Substitutions in an antibody Fv designed against a DUF6455 family protein

The target was a DUF6455 family protein from Tateyamaria sp.

Target sequence: MTTNRLKLFAGIVDQMAHTRGVDLEQAALRGDISTDDISDLVLRCAECTQTQTCQNWLVDQVGTVSDTPRYCRNAHAFRALALASARDT

Starting Fv, numbered sequentially along each chain: VH: EVKLVESGGGLVKPGGSLKLSCAASGFSFYLYSMSWVRQTPEKRLEWVVSINLEGSTNYLDSVKGRFTVSRDNARNILYLQMTSLRSEDTAMYFCARGNGFDPDHGDALDVWGAGTSVTVSS VL: DVLMTQTPLSLPVSLGDQASISCRSSQTLLDSDGFIYLDWFLQKPGQSPKLLIYKASNRFSGVPDRFSGSGSGTDFTLKISRVEAEDLGVYYCFQYLHFPLTFGGGTKLEIK

Computed backbone of the complex, before any changes:
Amino acid sequence: MTTNRLKLFAGIVDQMAHTRGVDLEQAALRGDISTDDISDLVLRCAECTQTQTCQNWLVDQVGTVSDTPRYCRNAHAFRALALASARDT
Amino acid sequence: EVKLVESGGGLVKPGGSLKLSCAASGFSFYLYSMSWVRQTPEKRLEWVVSINLEGSTNYLDSVKGRFTVSRDNARNILYLQMTSLRSEDTAMYFCARGNGFDPDHGDALDVWGAGTSVTVSS
Amino acid sequence: DVLMTQTPLSLPVSLGDQASISCRSSQTLLDSDGFIYLDWFLQKPGQSPKLLIYKASNRFSGVPDRFSGSGSGTDFTLKISRVEAEDLGVYYCFQYLHFPLTFGGGTKLEIK
């Protein structure tokens, strides 16, 4: 996987986490997720066949949402991270 | 380093019970699905049960009603409560990490423990 | 249940040989999402299984490029271009599209 593709999917993962109210950098600093776990999220996203659909969805989002789209392969992880973030505040 | 350590295996008589534990470290346990996989004396691998990060479970039919999987996300421990044990349950039991990211399918089992041995014999 | 049939059961080789291991599933492992839910594991003597190839053709982290996976639908192949001593052990294919999740019977790669 090229550096440009890694940057793309890392950006998508970061944006999707933000729709759930999760700042991945802050989650890592709190110990809610490790750097290696974030790499797993990025690799999972890179294998997704819905990348354009996901990017189009992200463009339309304002504020936070209760769930990511059902096709998102990281949806369960983002839900768990959102719950962990709420407990830490 | 990602590490899974199983314990709780032993020798039991048919109809007996055992509770297996799997201690997880080196990763954010609560973000991953987990599975138990067993290896028979004939070296066949058999998936037993999976539990996803939200607590939903899928069991091999032959163990339903006898085995219960659970997870303690605060302590990073996966459990397998086994009851009504039969000789065909004799195996090495492995704890395995799923990648935790597929909502519709089973998960790749990317890290395995060393296993704990269960022998069911009269 | 998806039956996973591996051939051969035992594959004797000399070091440096190419090895080829076959796995056949009783149902397609290609999902509507375009992915193939077939993995390959190696279990070395005295060890637990280790993931080699995921989703039919992707090498897991740290796996040498002499390992390659191919196939589609119901027929899958694992190839080792030049067998090294560290490659010896039992290879298992594994499907995770349909519950119950099922493994092949294993192929033992051993020295002639």

All structures and changes in binding described here were predicted by computation, and none was checked by measurement.

1. The starting design served as the template for heavy L31Y and light D33S/F35S. Heavy L31, in CDR-H1, had packed against target I33, A77 and L81. In CDR-L1, light D33 had formed a salt bridge with target R73, and light F35 had rested on target E47. In silico, the substitutions lowered affinity, and the template was kept. The variant could not be placed reliably. Serine offers neither charge nor a ring, and tyrosine may have crowded the hydrophobic patch, but these effects could not be separated.

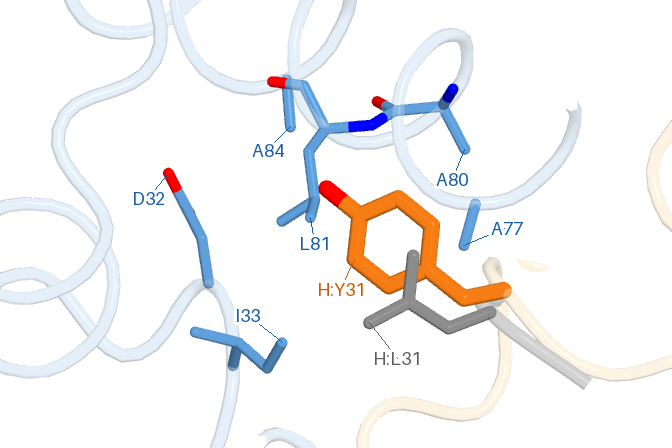
Heavy L31Y overlaid on the template's pose near target I33, A77 and L81, with the old side chain gray, the new one orange and target residues blue. In every panel, a dashed line is a polar contact in that particular model; only those that persist from model to model count as bonds in the text.

2. Heavy D102N/P103F changed CDR-H3, where D102 had paired with target R73 and P103 had only grazed target H76. With these substitutions, the predicted hold on the target tightened, and the variant became the template. Heavy N102 made no lasting contact, while F103 packed on target H76. The added aromatic surface may have outweighed the lost salt bridge, or the loop may have benefited from carrying less negative charge.

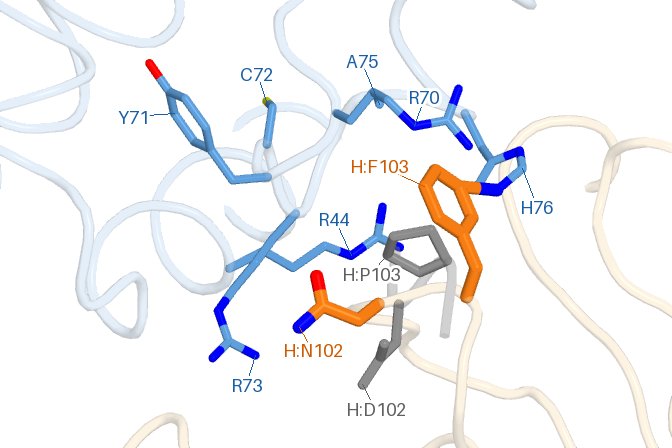
Heavy D102N/P103F, with target R44, R73 and H76.

3. Heavy F27L/L31Y altered CDR-H1. F27 had scarcely reached target D37, whereas L31 had lain against target I33, A77 and L81. The pair was predicted to worsen binding greatly and was dropped. No dependable pose emerged. Tyrosine at heavy 31 had now appeared in two weaker variants, suggesting a poor fit to this nonpolar patch, although F27L could also have disturbed the loop's internal support.

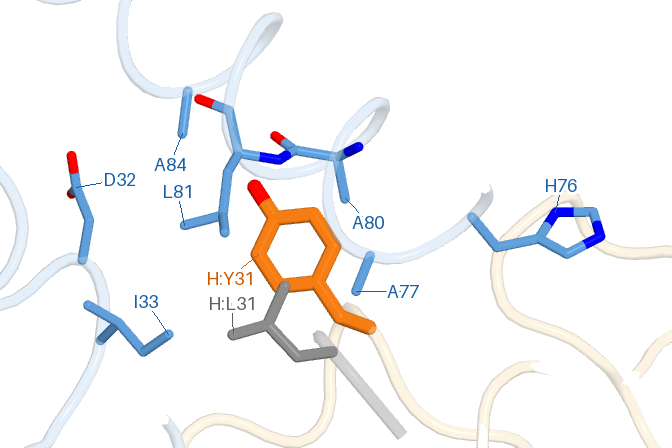
Heavy L31Y overlaid on the template's pose near target I33, A77 and L81.

4. Heavy F101Y was combined with light D33E. In the template, heavy F101 had packed on target R44, E47 and R73, and light D33 had bridged to R73. Upon these substitutions, the modelled complex formed less readily, so the template stayed. The variant's position was uncertain. Both changes were conservative, but an added hydroxyl needs room and a partner, and a longer acid may misplace its charge.

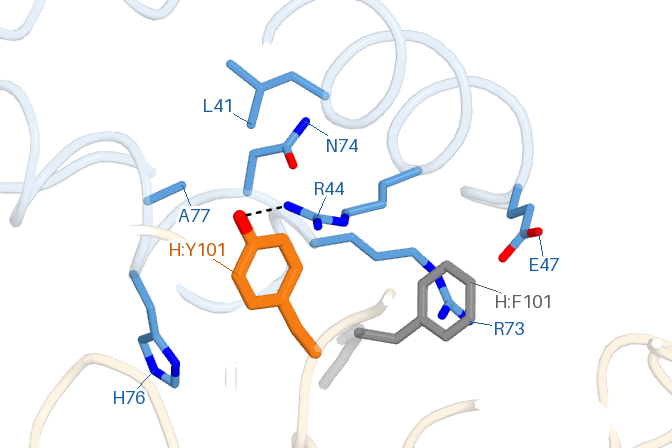
Heavy F101Y, with target R44, E47 and R73.

5. Heavy Y30A/N99T/F101Y involved CDR-H1 and CDR-H3. Y30 had hydrogen-bonded to the backbone of target D32 and packed on D32, A80 and A84. Heavy N99 had hydrogen-bonded to target R44, which heavy F101 also touched. In silico, affinity fell sharply, and the variant was set aside. Its contacts could not be established. Alanine lacks tyrosine's ring and hydroxyl, a plausible cause, though the other substitutions may have contributed.

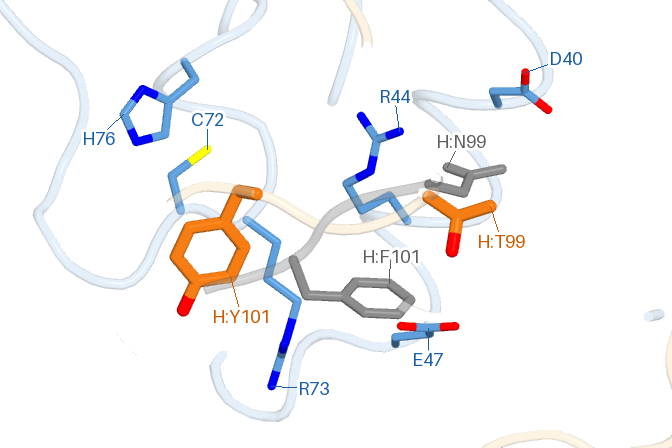
Heavy N99T/F101Y, with target D40, R44, E47 and R73.

6. Heavy L53I/F101V/F103P changed CDR-H2 and CDR-H3, restoring the original proline at 103. L53 had packed on target H76 and A77, heavy F101 on target R44, E47 and R73, and heavy F103 on target H76. With this set, the computed hold tightened, and the variant became the template. Heavy I53 kept leucine's partners, V101 touched only target R44, and P103 had no stable contact. Elsewhere, heavy L31 gained a backbone hydrogen bond to target R44, and heavy N99 packed on target D40. A less bulky CDR-H3 may have let its neighbors settle closer, though no single substitution could be credited.

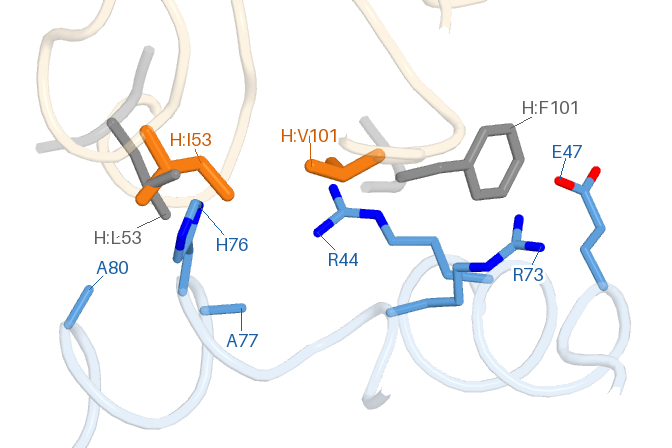
Heavy L53I/F101V, with target R44, H76 and A77.

7. Heavy I53P replaced the CDR-H2 residue that lay against target H76 and A77. This substitution was predicted to worsen binding severely, and I53 was retained. No credible arrangement of the complex was found. Leucine and isoleucine had both reached this helical surface. Proline is shorter and constrains the backbone, so it probably lost packing or distorted the loop.

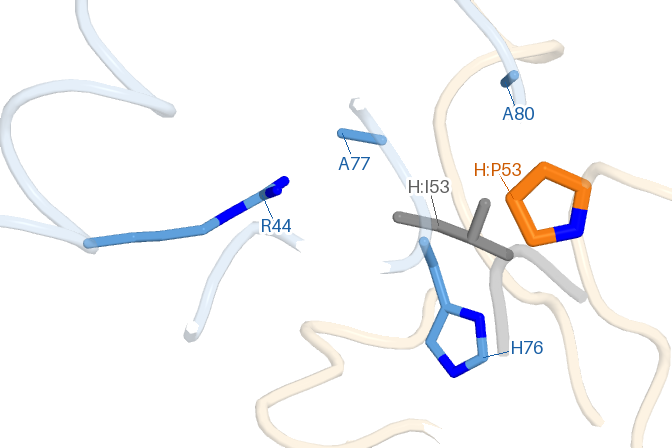
Heavy I53P, with target H76, A77 and A80.

8. Light F35H exchanged the CDR-L1 ring that packed on target E47. Upon this substitution, the predicted complex formed more readily, and the variant became the template. Light H35 still packed on target E47 and also hydrogen-bonded to its backbone. Histidine likely suited this polar site because it retained a flat ring while supplying nitrogen atoms for hydrogen bonding.

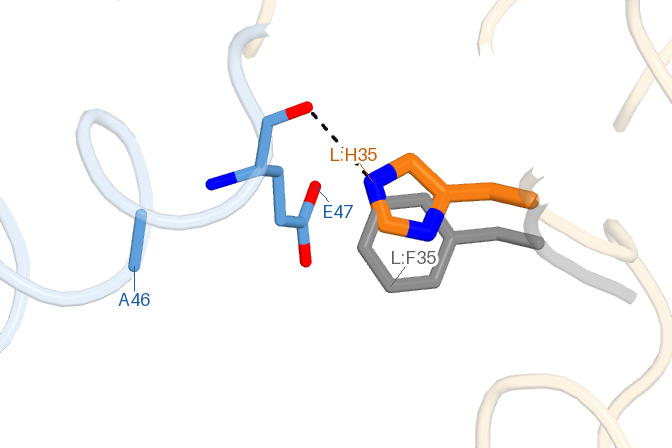
Light F35H, with target A46 and E47.

9. Heavy Y32K/E54Q altered CDR-H1 and CDR-H2. Y32 had packed on and hydrogen-bonded to target D37 and D40. Heavy E54 had packed on target H76 and R79 and formed a salt bridge with R79. In silico, the pair lowered affinity substantially, and the template stood. The binding geometry was unresolved. Glutamine cannot form a salt bridge, and flexible lysine may have replaced tyrosine poorly despite complementing the aspartates in charge.

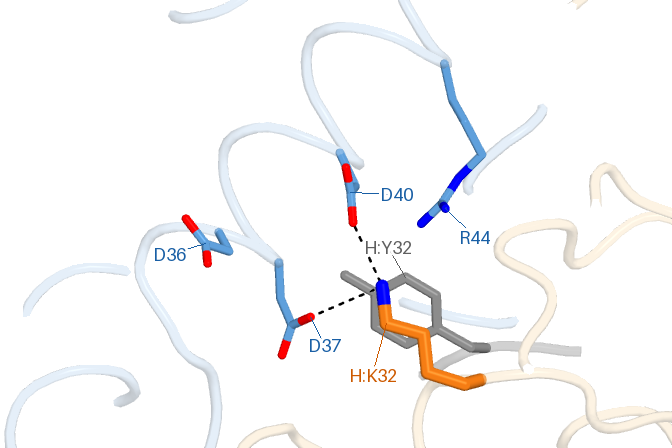
Heavy Y32K, with target D36, D37, D40 and R44.

10. In heavy E54G/G100T, E54 had been the partner of target H76 and R79, while G100 in CDR-H3 had just brushed target R44. With these substitutions, the modelled hold loosened considerably, and neither was kept. The variant had no trustworthy placement. Removing the glutamate side chain could explain this, as could forcing a branched residue into a loop position that may need glycine's flexibility.

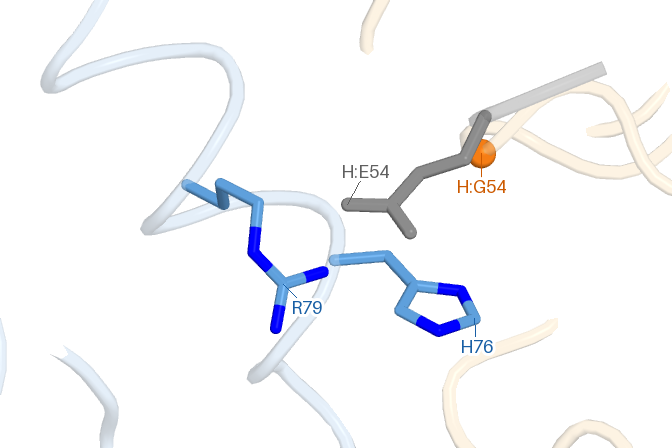
Heavy E54G overlaid on the template's pose beside target H76 and R79.

11. Heavy Y30R replaced the tyrosine that bonded to the backbone of target D32 and covered D32, A80 and A84. Binding was predicted to be much worse, so Y30 remained. The new contacts could not be determined. Arginine might in principle pair with target D32, but its charged, flexible side chain was probably a poor substitute for a ring lying on alanines.

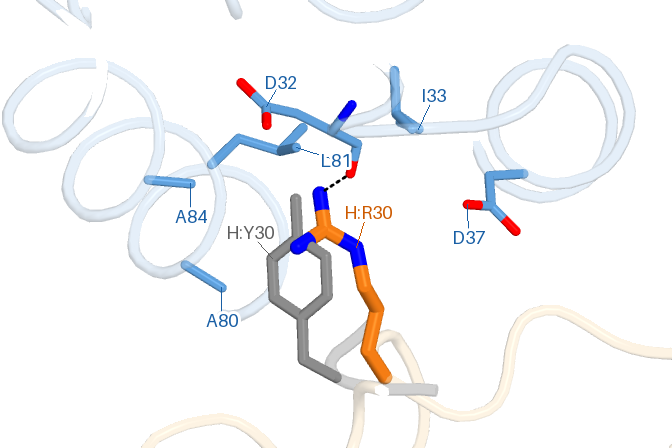
Heavy Y30R, with target D32, A80 and A84.

12. Heavy F27Y/L31H/R97F spanned CDR-H1 and CDR-H3. F27 had been marginal to target D37. Heavy L31 had packed on target I33, A77 and L81 and bonded through its backbone to target R44, and heavy R97 had formed a salt bridge with target D40. Upon these substitutions, the computed complex formed far less readily, and the template was unchanged. No reliable pose resulted. Placing a polar ring on a hydrophobic patch and removing the countercharge of target D40 were both plausible causes.

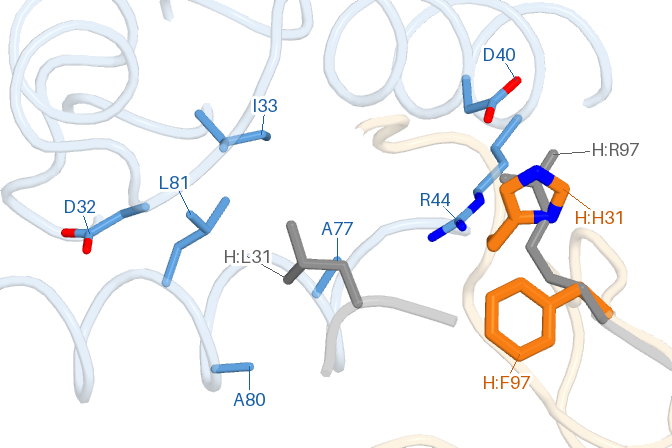
Heavy L31H/R97F overlaid on the template's pose near target I33, D40, A77 and L81.

13. Heavy Y32R changed only the tyrosine that packed on and hydrogen-bonded to target D37 and D40. In silico, affinity dropped steeply, and Y32 was retained. The variant could not be positioned with confidence. As with lysine in variant 9, a positive charge facing aspartates was not enough. The site appeared to depend on tyrosine's shape and the placement of its hydroxyl.

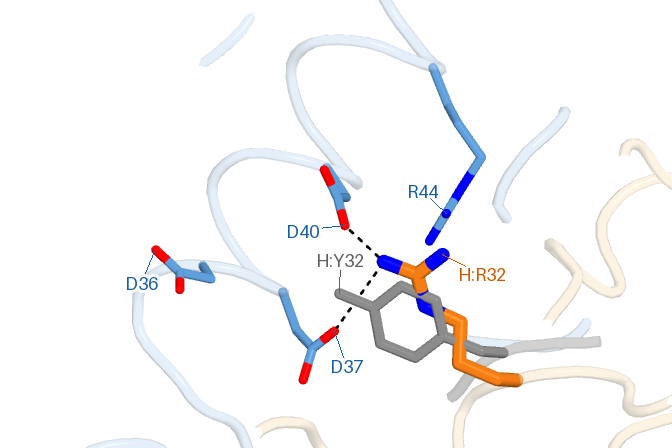
Heavy Y32R, with target D36, D37, D40 and R44.

14. Heavy N102E was combined with light H35N. Heavy N102 had hardly touched target R73, while light H35 had packed on target E47 and bonded to its backbone. With this pair, the predicted hold loosened greatly, and the variant was discarded. Heavy E102 packed on target R73 and formed a salt bridge with it. Light N35 kept the backbone hydrogen bond but lost the packing. The missing ring may have mattered, or an acid at heavy 102 may have been unfavorable, consistent with variant 2. The contacts alone did not explain so large a loss.

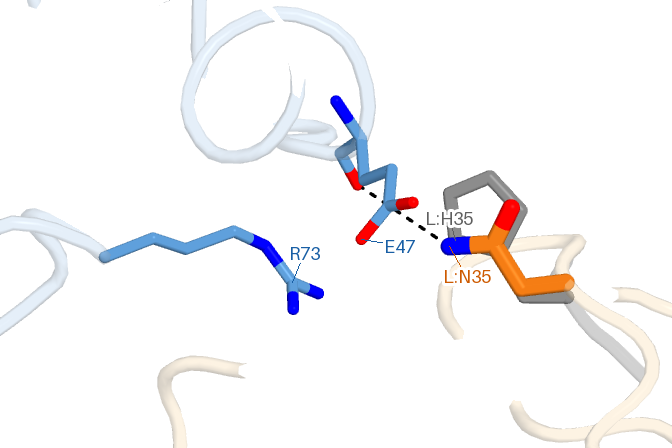
Light H35N, with target E47 and R73.

15. Heavy Y32M/E54I/N99D altered every heavy-chain CDR. Y32 had engaged target D37 and D40, and heavy E54 had engaged target H76 and R79. Heavy N99 had packed on target D40 and hydrogen-bonded to D40 and R44. The combination was predicted to worsen binding markedly and was not adopted. Its pose remained uncertain. Methionine and isoleucine lack the polar groups they replaced, and the new aspartate may have been repelled by target D40.

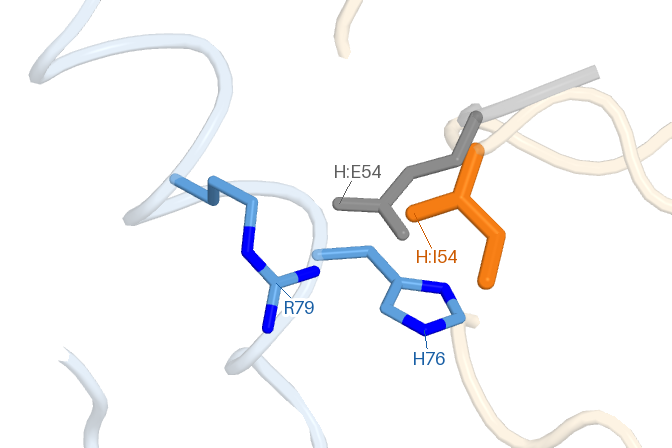
Heavy E54I overlaid on the template's pose beside target H76 and R79.

16. Heavy E54T changed only the glutamate that lay against target H76 and bridged to R79. Upon this substitution, the modelled complex formed much less readily, and E54 stayed. No convincing pose was obtained. Threonine is short and neutral, so the result suggested a need for glutamate's charge, reach or both. This agreed with the combined variants carrying glutamine, glycine or isoleucine here.

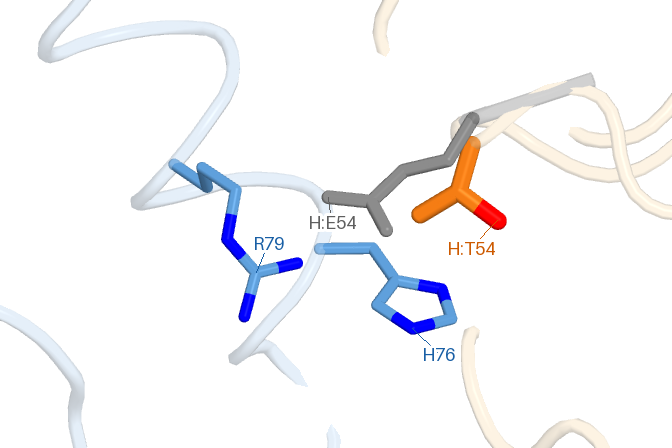
Heavy E54T overlaid on the template's pose beside target H76 and R79.

17. Heavy Y30A was tried by itself, removing the ring and hydroxyl that met target D32, A80 and A84. In silico, it lowered affinity drastically, and the template was kept. The variant had no well-defined placement. A methyl group presumably could neither cover the alanines nor reach the backbone of target D32. This substitution might therefore have sufficed for the loss in variant 5, although that template differed.

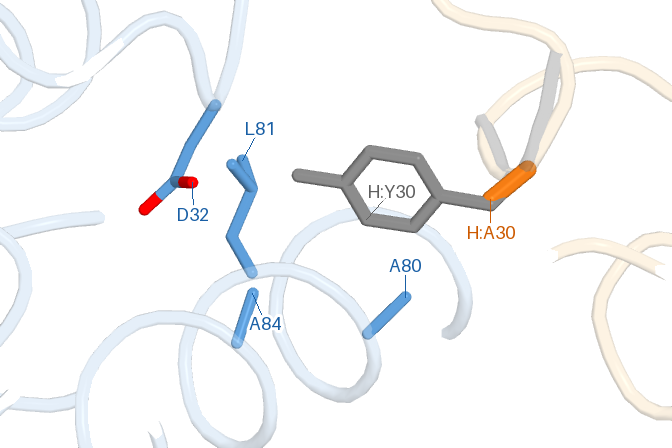
Heavy Y30A overlaid on the template's pose near target D32, A80 and A84.

18. Heavy S28E replaced a CDR-H1 serine that had hydrogen-bonded to target D37 through both its backbone and its side chain. With this substitution, the computed hold loosened greatly, and S28 was retained. The complex could not be modelled reliably. Glutamate probably brought excess bulk and a repelling charge to a place where a small hydrogen-bond donor had fitted.

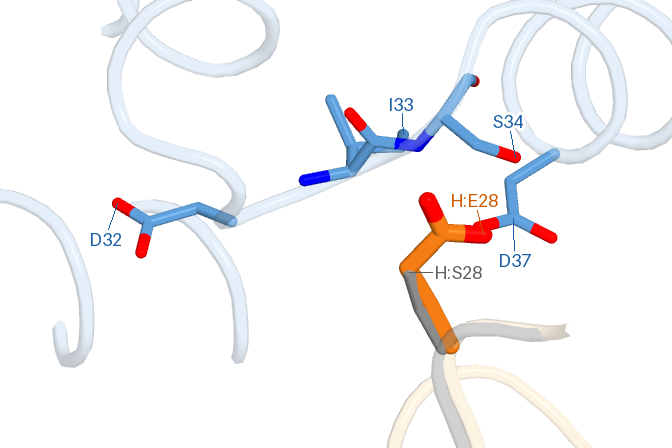
Heavy S28E overlaid on the template's pose near target S34 and D37.

The best design overall was variant 8, which differed from the start by heavy L53I/F101V/D102N and light F35H. Its predicted binding was far better than that of the starting design, and its modelled interface was moderately confident.

Final sequence: VH: EVKLVESGGGLVKPGGSLKLSCAASGFSFYLYSMSWVRQTPEKRLEWVVSINIEGSTNYLDSVKGRFTVSRDNARNILYLQMTSLRSEDTAMYFCARGNGVNPDHGDALDVWGAGTSVTVSS VL: DVLMTQTPLSLPVSLGDQASISCRSSQTLLDSDGHIYLDWFLQKPGQSPKLLIYKASNRFSGVPDRFSGSGSGTDFTLKISRVEAEDLGVYYCFQYLHFPLTFGGGTKLEIK

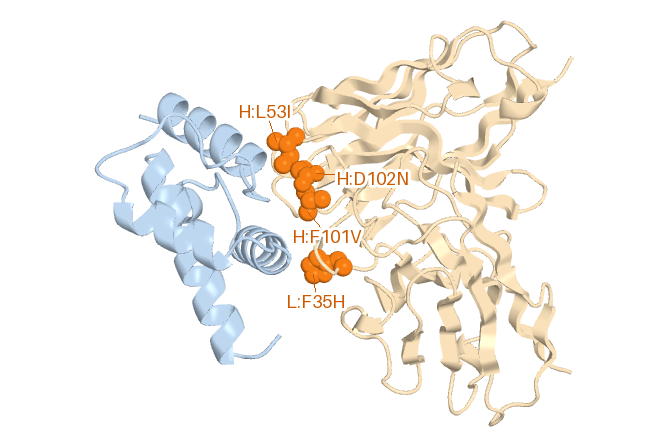
The whole final complex, with the target pale blue, the binder pale orange and the side chains that differ from the start as orange spheres.

The predictions favored an interface built around heavy CDR-H1. It called for a small hydrogen-bond donor at heavy 28 facing target D37, tyrosine at heavy 30 over target D32, A80 and A84, and tyrosine at heavy 32 against target D37 and D40. Leucine at heavy 31 appeared to suit target I33, A77 and L81, though it was never varied alone. In CDR-H2, the models preferred an aliphatic side chain at heavy 53 for target H76 and A77, and glutamate at heavy 54 for target R79. Light 35 did best with histidine, which offered target E47 both a ring and a hydrogen bond.

Evidence was less direct for a small hydrophobic residue at heavy 101 and a neutral one at heavy 102. The best model also retained heavy R97 against target D40, heavy N99 against target D40 and R44, light D33 against target R73, and light K55 against target E47.

The predictions disfavored an acid at heavy 28, alanine or arginine at heavy 30, proline at heavy 53 and loss of the glutamate at heavy 54. They also argued against trading heavy Y32 for a basic residue merely because the target was acidic there. Charge complementarity seemed to help only where the side chain's shape also fitted.